The target is the putative HNH nuclease YajD, or possibly one domain of it: MLKSCSYCGGIHDRKYQCPSKPKRNKQPTYIDKFRWTRAWQKKRKHINERDKYMCQVCIRELFNTQLKYNFTDIEVHHITSIAEDWNSRLDDDNLICLCSSHHKMAEVEEIPKALLYEIVEKQEKMSNR

The starting design is a helical minibinder of 74 residues: SAEIAFLIGLIIASFPAENKKAREIGKKFEKKMNKELEGMSEKERERLFEKFDEISEKKRKKLFKKIVKIFEKQ

The site centres on target loop residues Lys52 to Met54 and Leu67 to Asp73, where aromatic rings lie among charged side chains. All structures and binding outcomes here come from computation, not experiment. Each mutant is built from and compared with the template, the best design so far. Substitutions are always in the binder.

## Mutant 1

In helix 3, p.Arg45Tyr replaces an arginine that touches target Ile59 and hydrogen-bonds to target Tyr69, close to the like-charged target Lys68. Predicted affinity falls sharply. The tyrosine still touches Ile59 and Tyr69 but makes no hydrogen bond, and several contacts elsewhere disappear, which may outweigh any relief from repulsion.

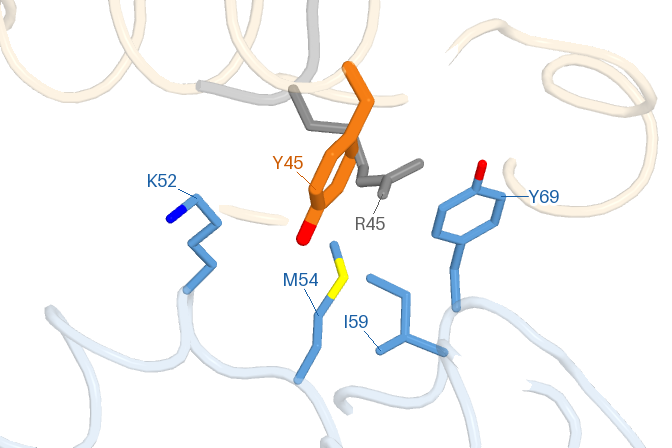
p.Arg45Tyr beside target Ile59 and Tyr69, with the old side chain gray, the new one orange and target residues blue. In every panel, a dashed line is a polar contact in that particular model; only those that persist from model to model count as bonds in the text.

## Mutant 2

Next comes p.Lys31Leu + p.Leu37Gln + p.Phe49Ala. Binder Lys31 grazes target Leu67, Leu37 rests on target Tyr69 and Phe71, and Phe49 meets target Glu49, Lys52 and Tyr53. The mutant is far inferior by the score, with no reliable placement. Lost hydrophobic packing is plausible, though no single substitution can be blamed.

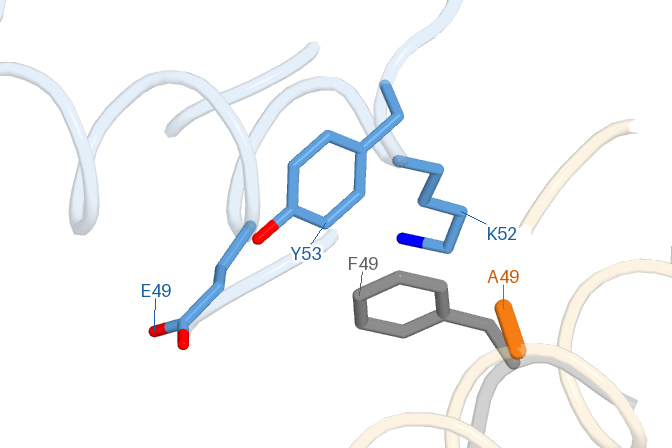
p.Phe49Ala, overlaid on the template's pose, with target Glu49, Lys52 and Tyr53.

## Mutant 3

In p.Lys27Ile + p.Glu42Gln + p.Arg60Ile, three charges go. Binder Lys27 touches target Thr72 and forms a salt bridge with target Asp73, Glu42 contacts target Met126, and Arg60 brushes target Tyr53. Predicted affinity decreases greatly, and the binding geometry becomes uncertain. Removing the salt bridge may contribute.

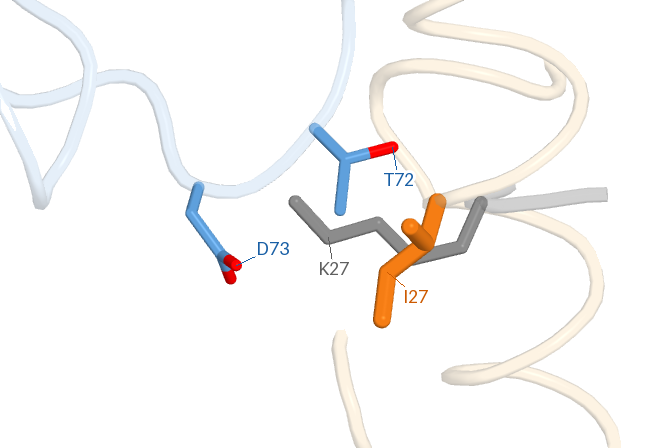
p.Lys27Ile, overlaid on the template's pose, with target Thr72 and Asp73.

## Mutant 4

This mutant carries p.Ile12Leu + p.Glu30Leu + p.Asn34Ser. Binder Ile12 just reaches target Phe71. From helix 2, Glu30 hydrogen-bonds to the target backbone at Phe71 and Thr72, as Asn34 does at Lys68 and Tyr69. Predicted affinity is much lower, and no dependable pose emerges. Leucine's side chain cannot make such bonds, and serine may be too short.

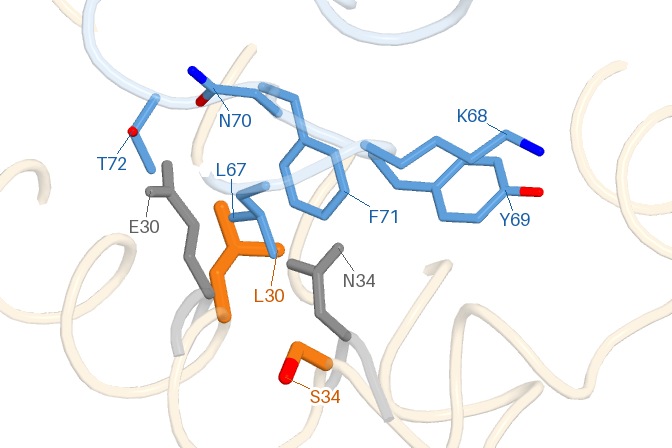
p.Glu30Leu + p.Asn34Ser along target Leu67 to Thr72.

## Mutant 5

In helix 1, p.Ser14Gly removes a side chain lying against target Tyr53. Predicted affinity decreases. Glycine only skims the ring, and its flexibility may also loosen the helix.

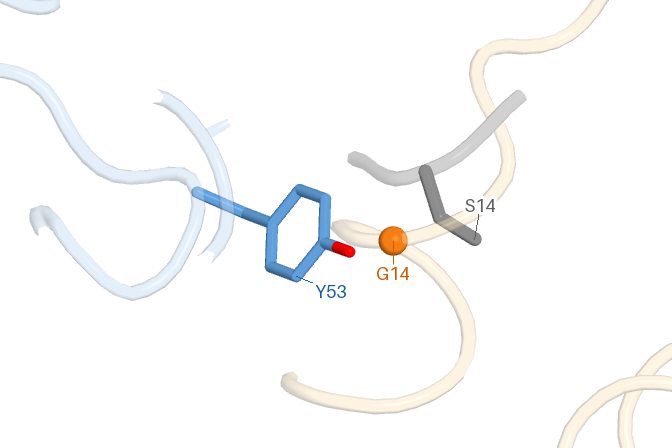
p.Ser14Gly beside target Tyr53.

## Mutant 6

Here p.Glu30Leu stands alone. The glutamate lies along target Asn70 to Thr72, bonding to both the loop's backbone and the Thr72 side chain. Predicted affinity falls steeply, again without a trustworthy pose. This substitution is thus damaging by itself, probably because it strips the loop of a polar partner.

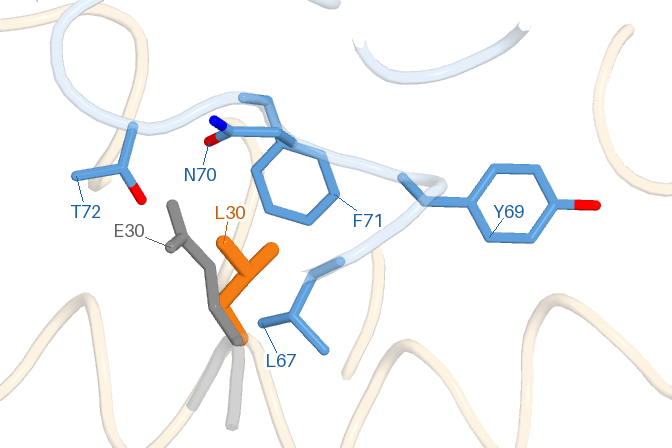
p.Glu30Leu near target Asn70, Phe71 and Thr72.

## Mutant 7

The combination p.Ile12Lys + p.Ala13Trp + p.Phe52Leu alters the contacts with two target rings. Binder Ile12 lightly touches target Phe71, Ala13 sits against it, and binder Phe52 meets target Tyr53. The result is far inferior by the score and cannot be placed with confidence. Crowding by tryptophan is one possible cause among the three changes.

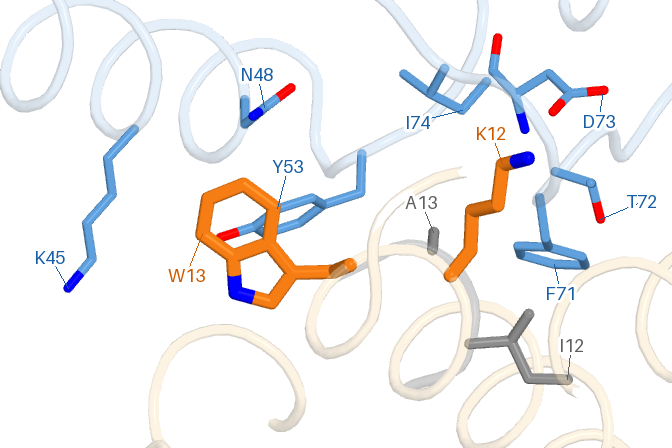
p.Ile12Lys + p.Ala13Trp, overlaid on the template's pose, with target residues including Tyr53 and Phe71.

## Mutant 8

In p.Gly9Trp + p.Glu30Asp + p.Glu46Gly, the original glycine grazes target Phe71, Glu30 bonds to the target loop, and Glu46 touches target Lys52. Predicted affinity is lower. The binder shifts: Trp9 lies against Phe71, Asp30 touches target Leu67 without the former hydrogen bonds, and Gly46 has no stable contact. Aspartate may lack the reach, but the effects cannot be separated.

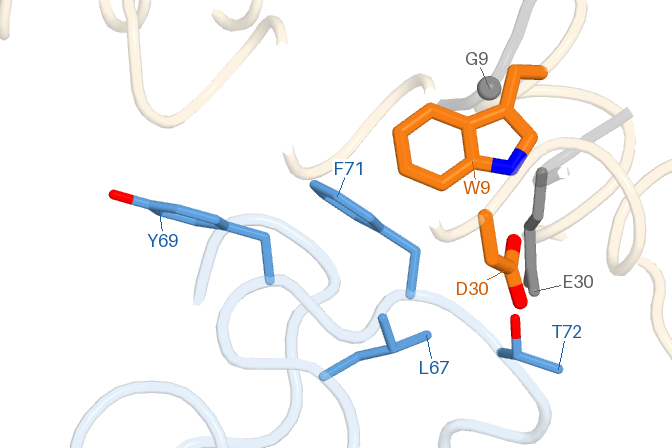
p.Gly9Trp + p.Glu30Asp near target Leu67 and Phe71, with the template overlaid on the new pose.

## Mutant 9

With p.Glu46Arg, a helix 3 residue touching target Lys52 reverses its charge. Predicted affinity decreases markedly, and the pose is unresolved. Repulsion between arginine and the lysine is a likely reason.

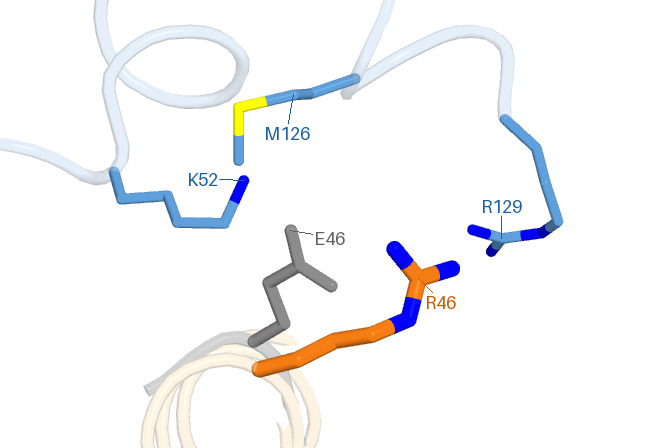
p.Glu46Arg, overlaid on the template's pose, with target Lys52, Met126 and Arg129.

## Mutant 10

The substitution p.Glu30Gln puts an amide in place of the carboxylate that bonds to target Phe71 and Thr72. Predicted affinity rises, and this mutant becomes the template. Glutamine keeps both backbone bonds and adds contact with target Leu67, though the bond to the Thr72 side chain goes. It plausibly retains the reach and polarity that aspartate and leucine respectively lack, without burying a charge. Elsewhere, binder Met33 gains contact with target Tyr69, and binder Asp53 pairs with target Lys52.

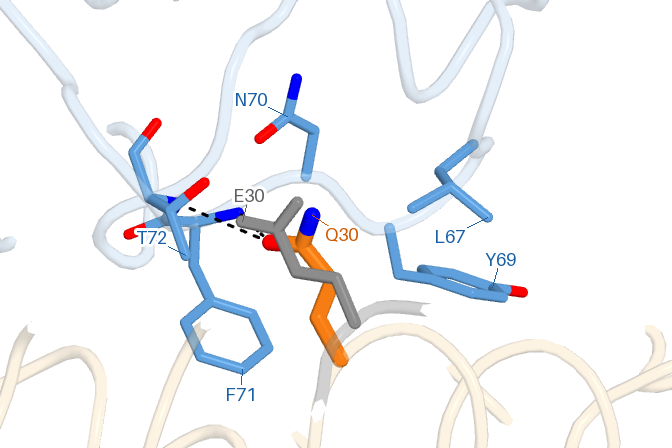
p.Glu30Gln beside target Leu67 and Tyr69 to Thr72.

## Mutant 11

In helix 1, p.Ala13Pro changes the small residue against target Phe71. Predicted affinity is far lower. Proline touches both Phe71 and target Tyr53, but it lacks the backbone NH that a helix uses, so distortion may be the cost.

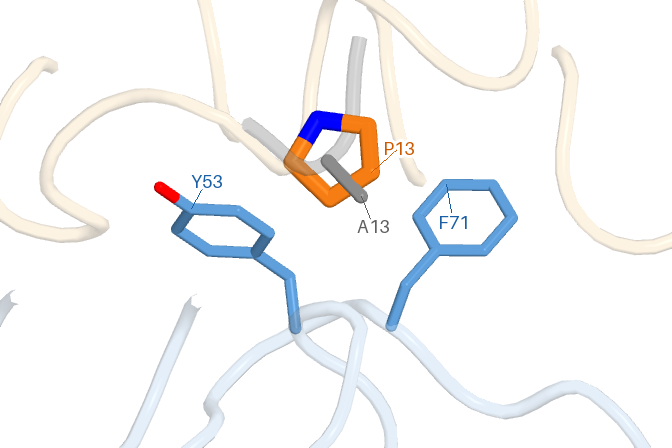
p.Ala13Pro with target Tyr53 and Phe71.

## Mutant 12

Also in helix 1, p.Phe6Leu replaces a ring resting on target Tyr69. Predicted affinity falls a long way. Leucine finds no lasting contact, the pose moves, and binder Leu10 and Met33 lose their contacts with target Met54 and Tyr69. In this template, the ring may help seat the binder.

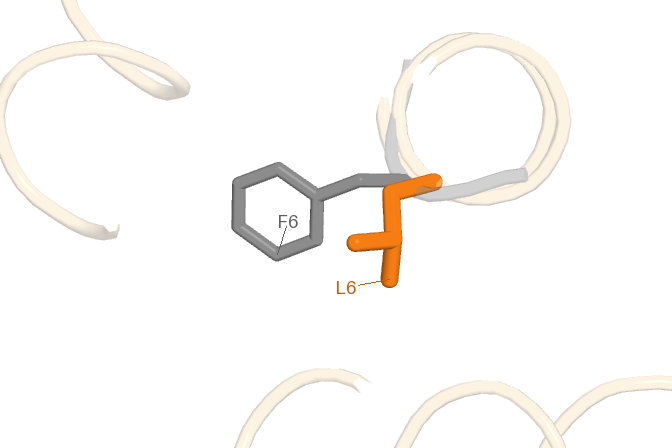
p.Phe6Leu, with the template overlaid on the new pose and no target residue near enough to draw.

## Mutant 13

The next mutant is p.Phe6Ser + p.Phe49Tyr + p.Glu57Asp. Binder Phe6 touches target Tyr69, Phe49 now meets target Lys52 and Ile59, and Glu57 in helix 4 forms a salt bridge with target Lys45. It is greatly inferior by the score, with no convincing docked arrangement. Any of the three contacts could be disrupted.

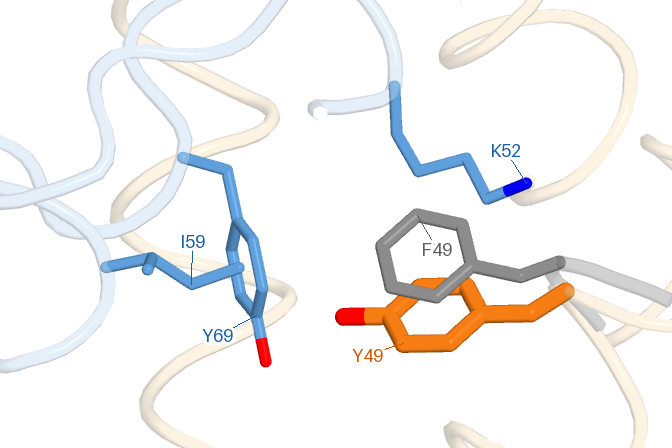
p.Phe49Tyr, overlaid on the template's pose, with target Lys52, Ile59 and Tyr69.

## Mutant 14

On its own, p.Phe49Tyr adds a hydroxyl to the ring touching target Lys52 and Ile59. Predicted affinity decreases sharply. The tyrosine keeps Lys52 but trades Ile59 for target Tyr53, suggesting that the hydroxyl fits poorly beside the nonpolar isoleucine.

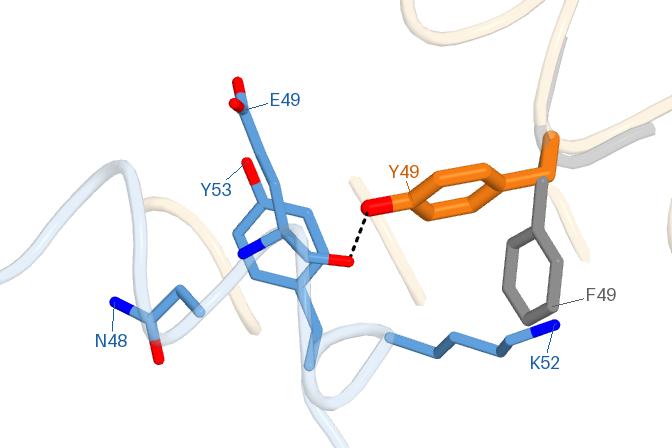
p.Phe49Tyr near target Lys52 and Tyr53, with the template overlaid on the new pose.

## Mutant 15

In p.Phe6Leu + p.Glu38Lys + p.Met40Ile, two loop residues change along with Phe6, which contacts target Tyr69. Binder Glu38 has no persistent partner, and Met40 brushes Tyr69. Predicted affinity increases greatly, making this the new template.

Leu6 grazes target Met54, Lys38 stays free, and Ile40 still brushes Tyr69. Binder Leu10 gains target Lys52, and Ala13 gains target Tyr53. Since p.Phe6Leu alone lowers predicted affinity, the gain appears to need one or both loop substitutions, although their contacts do not explain why.

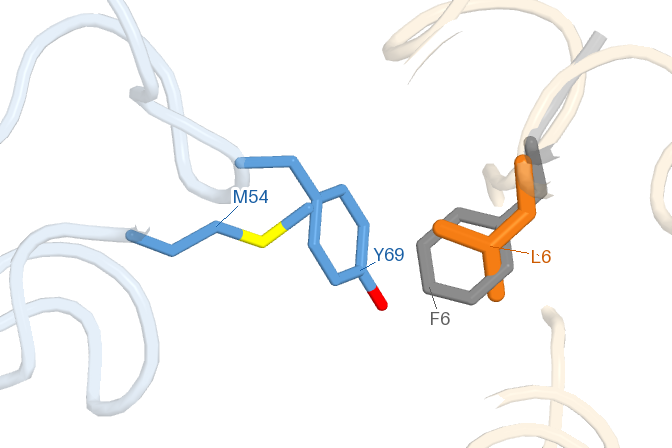
p.Phe6Leu with target Met54 and Tyr69.

## Mutant 16

This mutant combines p.Ile12Ser + p.Met33Val + p.Glu57Tyr. Binder Ile12 now rests on target Phe71, Met33 spans target Tyr69 and Phe71, and Glu57 pairs with target Lys45, near the like-charged target Glu49. Predicted affinity is much lower. Val33 retains both rings, but Ser12 loses its contact and Tyr57 only skims Lys45. Lost packing and the missing salt bridge may both matter.

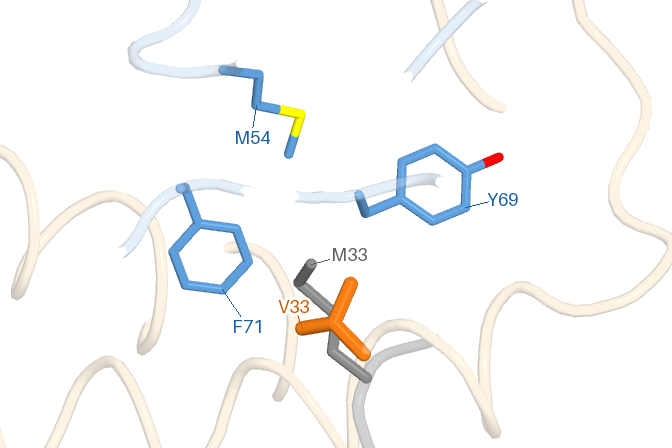
p.Met33Val with target Met54, Tyr69 and Phe71.

## What the target wants

The best design is mutant 15, carrying p.Phe6Leu + p.Glu30Gln + p.Glu38Lys + p.Met40Ile. Its modelled interface is confident, and its predicted affinity is far higher than the starting design's.

Its sequence is: SAEIALLIGLIIASFPAENKKAREIGKKFQKKMNKELKGISEKERERLFEKFDEISEKKRKKLFKKIVKIFEKQ

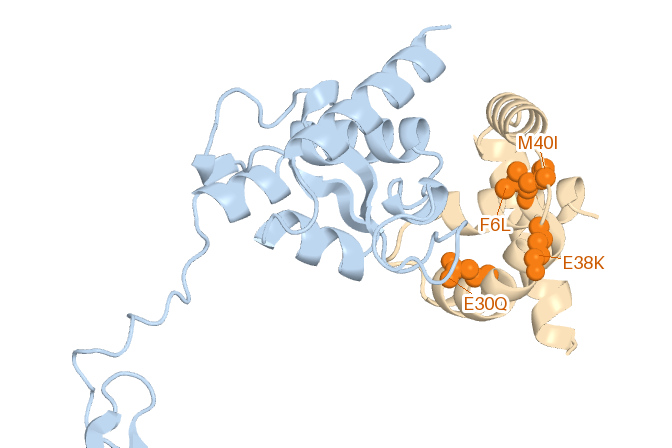
The final complex, with the target pale blue, the binder pale orange and side chains that differ from the start as orange spheres.

The predictions favor long, neutral, polar Gln30 bonding to the target loop's backbone, with Asn34 bonding alongside. Nonpolar binder residues Leu10, Ile12, Ala13, Met33, Leu37 and Phe52 together cover target Tyr53, Met54, Tyr69 and Phe71. Phenylalanine is preferred to tyrosine at binder position 49, arginine to tyrosine at 45, and serine to glycine at 14. Acidic binder residues Glu50, Asp53 and Glu57 pair with target Arg129, Lys52 and Lys45, though their individual worth is untested.

The predictions disfavor proline at binder position 13, leucine at 30 and arginine at 46. Leucine at position 6 is favored only in the company of the loop substitutions, so it should be judged together with them.